User: The target is a lipocalin-like domain-containing protein from leotiomyceta, possibly one domain of it: MSSQQLPLGEWVKQVNDAIFYQPKDEVALKALNEDVDSSLVVKLNHSVFTYEEMKGGVLYIRGSGGMTLNSVSEVLKWDDTEKQGGVVAHLTTFTTKNNENGQEAKKTSLITSTVKWIDGRRKLTELVEVEIEE

The starting nanobody is: QVQLVESGGALVQPGGSLRLSCAASGFTVGSANMSWYRQAPGKEREWVAAINEGDGKTSYEDSVKGRFTISRDDARNTVYLQMNSLKPEDTAVYYCARIFWDSLGLVIYWGQGTQVTVSS

Predicted starting complex, target first:
């Protein structure tokens, strides 16, 4: 029948968990290869980067101390029920660590995720984020 | 300031091996997250391999896993990519990169690249 058993917001949280919060890099890379489209564009504040740049950024974050999720809530969602995708916004708080200097930073991010049905499955195609340090 | 200089690219036959070098200056490779990227003609630059600062944990794109090995020599401040069992689809310009976040966003320092050509 369908791979859309999860609500869109829950599916996005599951993908983000695999990419950013799961401890094994292999899990993150698998999610990047399978659940993210190679056309991905990420907009983070003033920065814009491609899918391949996101892979490098993810590995940088994971290698420099990682991220700990503190809270996540779905703010708003638009379902494209005919195409099994949509757009969902989450408000997230998390802590980053920098192993080089031992510093931690608490951050709040509003993330809008675009999900499209591509090649028989859901894939992320755009992330637009506003991120602040607390 | 920061410079990355790749070398070792060559023309090789399928099944051959090459070792690429990335000599760094202006920072210490052992305290940085270092990566190799490649760009085939007409394609976007794609990530190939990474080595983490400190612990030296490595990660690889699926298509090169088992064939390529990233390593570093802290004493020579150099990152390497050992490429074995080369295939025509590995033909590309290979770039060494240092990736980090600063207050202005994502920053990538690129080398000039080194050409690898795999053909009969």
């Amino acid at each position: 029948m369908s791979s859309q058993q999860l609500p869109l917001g829950e599916w996005v949280k599951q993908v983000n968990d695999a990419i950013f919060y799961q401890p094994k890099d292999e899990v993150a890379l698998k999610a990047l290869n399978e659940d993210v489209d190679s056309s991905l564009v990420v907009k983070l504040n003033h920065s814009v980067f491609t899918y391949e740049e996101m892979k490098g950024g993810v590995l940088y974050i994971r290698g420099s101390g990682g991220m700990t999720l503190n809270s996540v809530s779905e703010v708003l969602k638009w379902d494209d029920t005919e195409k099994q995708g949509g757009v969902v916004a989450h408000l997230t708080t998390f802590t980053t660590k920098n192993n080089e200097n031992g510093q931690e930073a608490k951050k709040t991010s509003l993330i809008t995720s675009t999900v499209k049905w591509i090649d028989g499955r859901r894939k992320l195609t755009e992330l637009v984020e506003v991120e602040i340090e607390e | 300031q920061v410079q990355l200089v790749e070398s070792g690219g060559a023309l090789v036959q399928p099944g051959g091996s090459l070792r690429l070098s990335c000599a760094a200056s202006g920072f210490t490779v052992g305290s940085a997250n270092m990566s190799w990227y490649r760009q085939a003609p007409g394609k976007e630059r794609e990530w190939v391999a990474a080595i983490n600062e400190g612990d030296g944990k490595t990660s690889y794109e699926d298509s090169v896993k088992g064939r390529f090995t990233i390593s570093r020599d802290d004493a020579r401040n150099t990152v390497y990519l050992q490429m074995n069992s080369l295939k025509p689809e590995d033909t590309a310009v290979y770039y060494c990169a240092r990736i980090f976040w600063d207050s202005l966003g994502l920053v990538i320092y690129w080398g000039q690249g080194t050409q690898v050509t795999v053909s009969s």

Where is the site?

Expert: It centres on a target helix running through E52, E53, L59 and Y60, with strand residues F49 and K107 and loop residue N45 nearby. Numbering is sequential along each chain, not by an antibody scheme. All structures and outcomes here are computed, so experiments might show something different.

User: What does N33M/W101M do to the nanobody?

Expert: These positions lie in CDR1 and CDR3, and their contacts are unknown because the start has no reliable placement on the target. The variant scores below the start, which remains the incumbent. It has no reliable placement either, and neither replacement can be singled out.

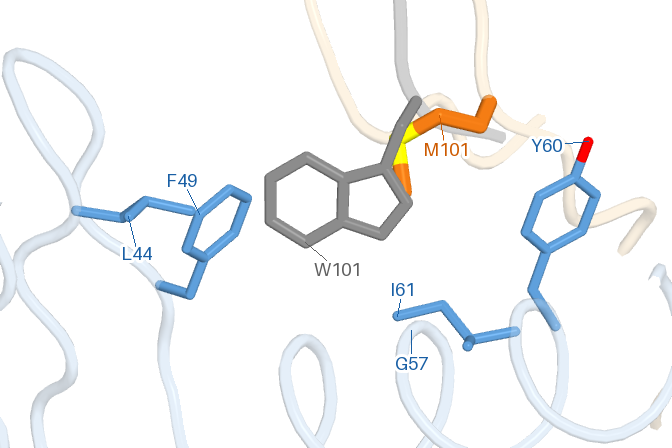
W101M is shown near target F49 and Y60, with the old side chain gray, the new one orange and target residues blue. In every panel, a dashed line is a polar contact in that particular model; the discussion ignores those that don't recur across predictions.

User: And F100N?

Expert: This trades a CDR3 aromatic ring, its partners unknown, for a small amide. The variant is expected to be a weaker binder. Its pose is too uncertain to say why.

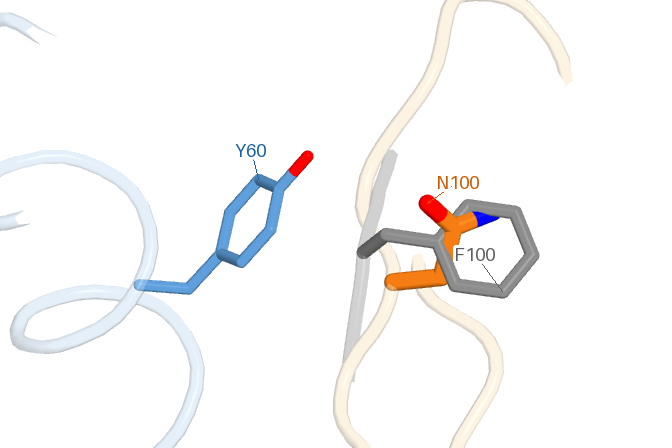
F100N is shown with target Y60.

User: What about G105L?

Expert: A flexible CDR3 glycine, also without known contacts, becomes a bulky leucine. The replacement is computed to be unfavorable, again with no dependable pose to interpret.

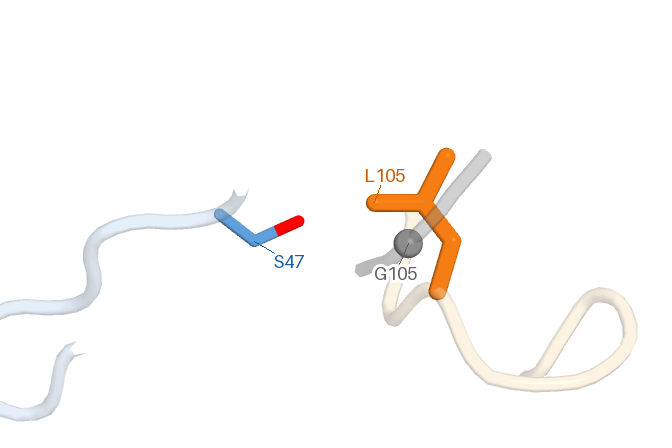
G105L is shown with target S47.

User: How does N33D fare?

Expert: It turns the CDR1 amide into an acid of similar shape. The variant is predicted to bind more weakly. Its contacts are unresolved, and the start is still the incumbent.

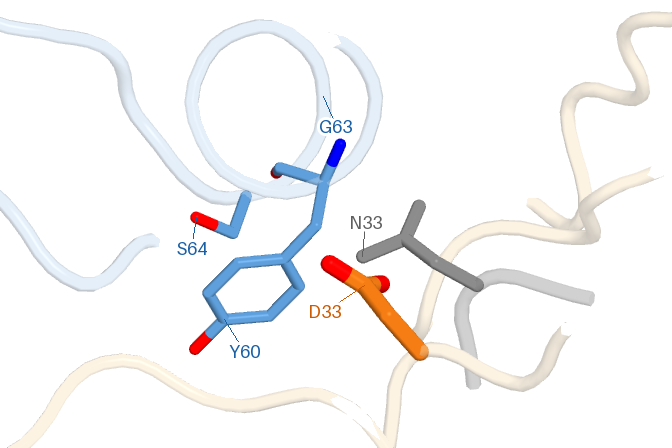
N33D is shown with target Y60, G63 and S64.

User: What happens with F100T/W101E?

Expert: Both CDR3 aromatics, their contacts undefined, become polar. This variant scores above the start and becomes the incumbent. A credible pose now appears: binder T100 grazes target Y60, while binder E101 rests against Y60 and forms a salt bridge with target K107, despite lying near the like-charged target E131. The bridge may help orient the loop, but this round cannot divide the credit between the replacements.

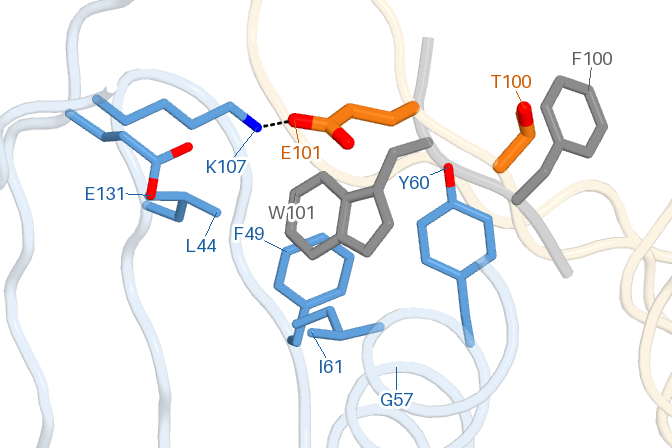
F100T/W101E is shown with target Y60, K107 and E131.

User: And L104S on that background?

Expert: L104, in CDR3, only brushes target N45. The variant is predicted to bind far more tightly, so serine is carried forward. S104 makes a backbone hydrogen bond with N45, and binder framework Y37 gains one to the backbone of target E53. The binder's own E53 eases away from target S64 and the like-charged target E100. Shedding a poorly buried leucine probably lets the loop and framework settle better.

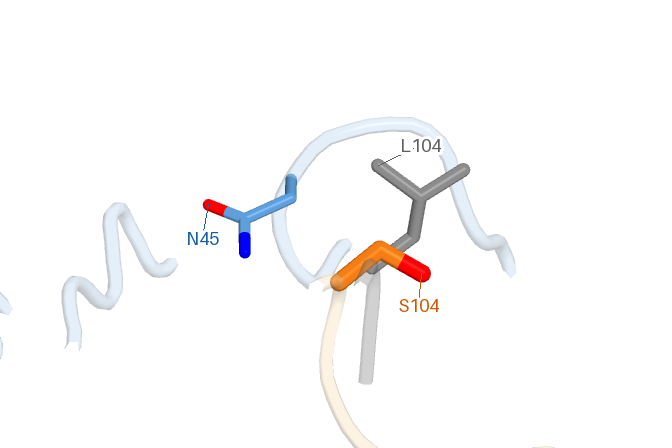
L104S is shown with target N45.

User: What does G105A do next door?

Expert: G105 lightly touches target L44 and E131. Adding a methyl group is computed to be strongly unfavorable. Alanine skims target S47, and binder S104 loses its bond to N45. Binder Y37 shifts from target E53 to E52, while binder E101 gains a backbone bond with Y60. Glycine may permit a loop shape that other residues resist.

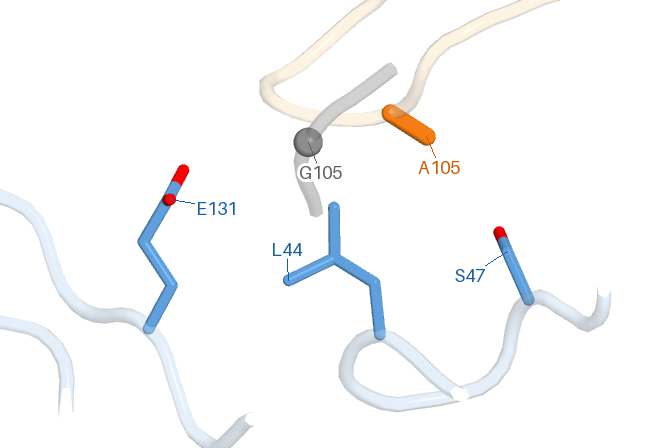
G105A is shown with target L44, S47 and E131.

User: What about N33F?

Expert: In the incumbent, N33 lies against target Y60. The phenylalanine variant is expected to be a stronger binder and takes over as incumbent. Its ring contacts both L59 and Y60, plausibly covering more of the target helix's nonpolar surface.

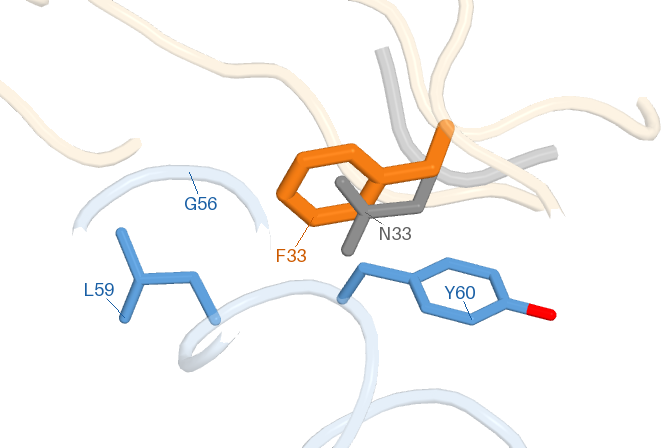
N33F is shown with target L59 and Y60.

User: And F33Q?

Expert: The ring spanning target L59 and Y60 becomes a flexible amide. This scores far below the incumbent. Yet glutamine reaches both residues and hydrogen-bonds to the L59 backbone, while binder S59 gains contact with L59 and binder Y37 moves its bond from target E53 to E52. Burying a polar group here may cost more than the new bond repays.

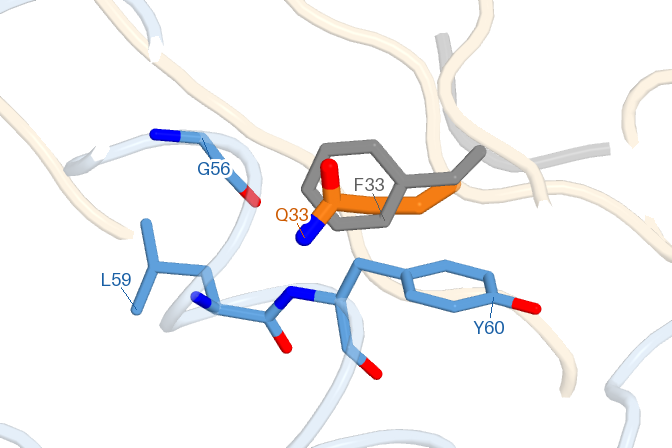
F33Q is shown with target L59 and Y60.

User: How does F33V compare?

Expert: The same ring on L59 and Y60 gives way to a short, branched hydrocarbon. The variant is predicted to bind more weakly. Valine keeps only Y60, suggesting that it lacks the reach. Binder E101 gains a hydrogen bond to Y60, while binder framework E61 loses its salt bridge with target K55 and its closeness to target E52.

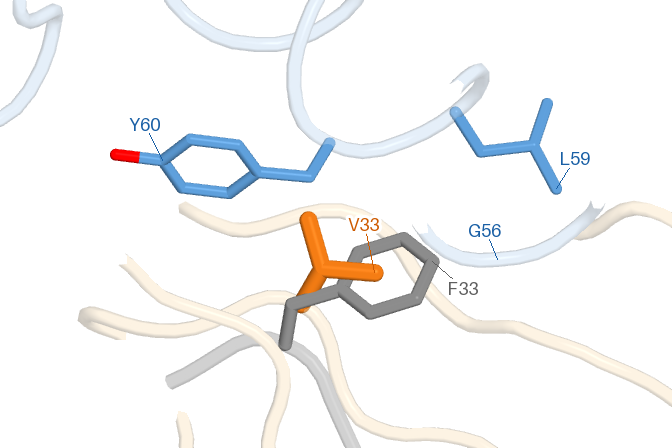
F33V is shown with target L59 and Y60.

User: What about E53A/T100G in the binder?

Expert: Binder E53, in CDR2, grazes target G63 and S64, and T100 grazes Y60. The pair scores about level with the incumbent, which stays. Alanine has no lasting contact, and glycine still skims Y60, so both original side chains seem peripheral. The Y37 hydrogen bond and the E61 charge contacts also disappear, with no evident net cost.

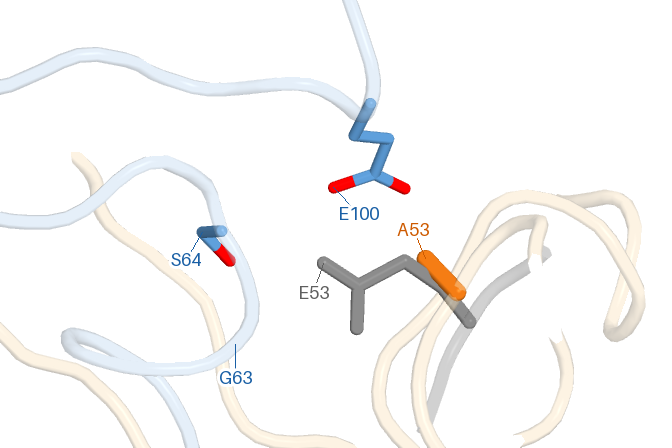
Binder E53A is shown with target G63, S64 and E100.

User: And S59T?

Expert: Binder S59, in CDR2, just reaches target L59. Predicted binding is essentially unchanged, and serine stays. Threonine sits more fully against L59, but binder E61 again parts from target K55 and E52, so small effects may cancel.

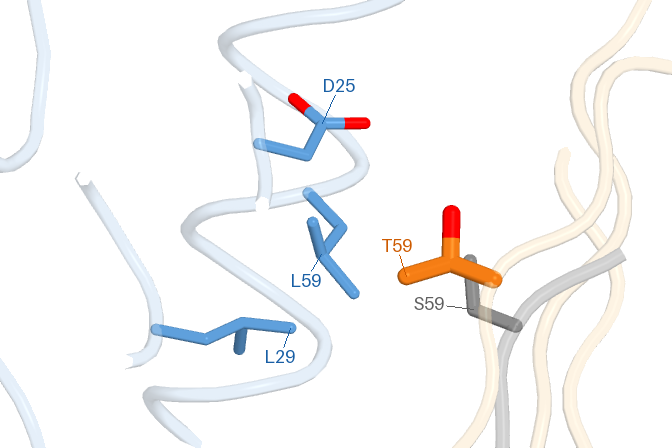
S59T is shown with target D25, L29 and L59.

User: What does F33T/E53S do?

Expert: F33 covers target L59 and Y60, while binder E53 brushes G63 and S64. The combination is computed to be unfavorable. Serine hydrogen-bonds to target N99 and the G63 backbone, and binder S59 closes onto L59, but threonine retains only Y60. By analogy with valine, short reach at 33 is a likely cause, though this round does not isolate it.

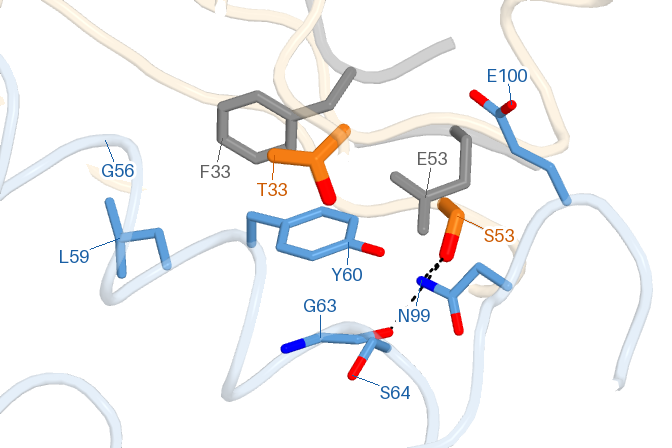
F33T/E53S is shown with target L59, Y60, G63 and N99.

User: And F33L?

Expert: The ring over L59 and Y60 becomes a large aliphatic side chain. The variant is expected to bind about equally well, and F33 stays. Leucine contacts both target residues, suggesting that nonpolar reach matters more than aromaticity. Elsewhere, binder A32 meets target E100, and binder E53 hydrogen-bonds to target S64.

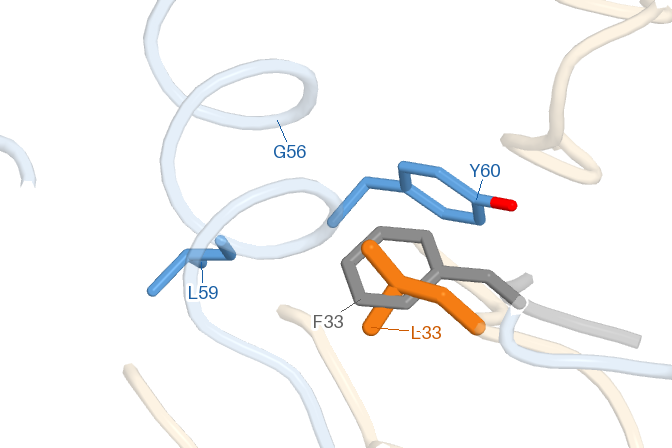
F33L is shown with target L59 and Y60.

User: How does G105L behave in this incumbent?

Expert: Here G105 has only a glancing contact with target L44. The variant scores below the incumbent. Leucine finds no steady partner, the binder's S104 and Y37 hydrogen bonds vanish, and binder L106 leaves target G57, although binder W47 gains target L29. Since the smaller alanine also hurts, backbone freedom seems a likelier explanation than bulk alone.

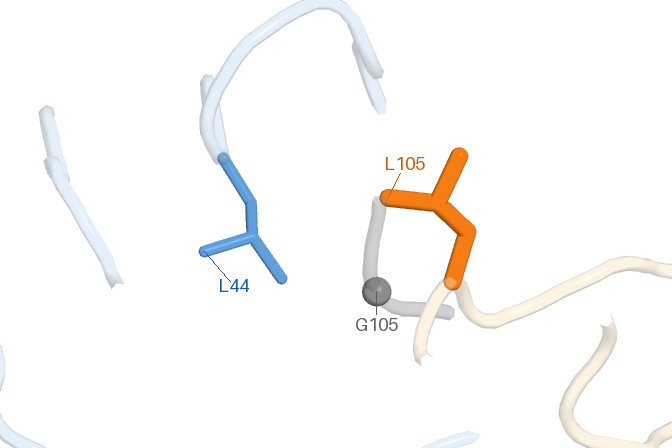
G105L is shown with target L44.

User: What about N52S/L106S?

Expert: N52, in CDR2, brushes target G63, while L106, in CDR3, nestles against target F49, G57 and Y60. The variant is expected to be a much weaker binder. S52 has no stable contact, S106 keeps only F49, and binder Y37 loses its hydrogen bond. Losing leucine's hydrophobic packing probably dominates, but neither replacement is tested alone.

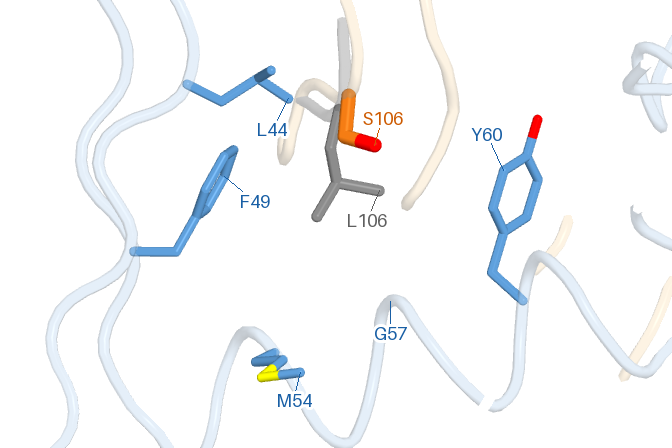
L106S is shown with target F49, G57 and Y60.

User: Which design ranks highest overall?

Expert: The one carrying N33F/F100T/W101E/L104S, which has a confidently modelled interface and is predicted to bind far more tightly than the start: QVQLVESGGALVQPGGSLRLSCAASGFTVGSAFMSWYRQAPGKEREWVAAINEGDGKTSYEDSVKGRFTISRDDARNTVYLQMNSLKPEDTAVYYCARITEDSSGLVIYWGQGTQVTVSS

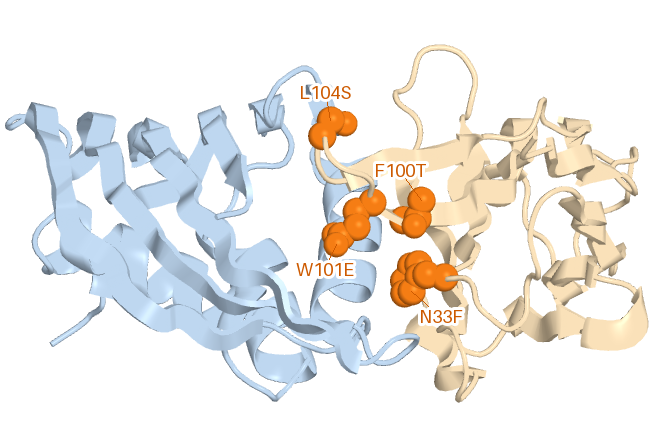
The whole complex shows the target in pale blue, the binder in pale orange and side chains differing from the start as orange spheres.

User: What does this target want from a binder?

Expert: The predictions favor nonpolar cover around the target helix: phenylalanine or leucine at binder position 33 over L59 and Y60, and binder I99, L106 and I108 across the surface from Y60 to F49. The framework joins in, with Y37 and W110 on target E53 and W47 on target K55 and L59.

Around that core, the favored design pairs binder E101 with target K107, binder K57 with target D25, and binder E61 with target K55, though that last pairing appears dispensable. In CDR3, the predictions prefer serine over leucine at 104, with glycine at 105. Binder positions 53, 59 and 100 seem to tolerate small side chains.

The predictions disfavor short or polar residues at 33, alanine or leucine at 105, and probably a small polar residue at 106. An extra hydrogen bond is not expected to make up for lost hydrophobic cover on this helix.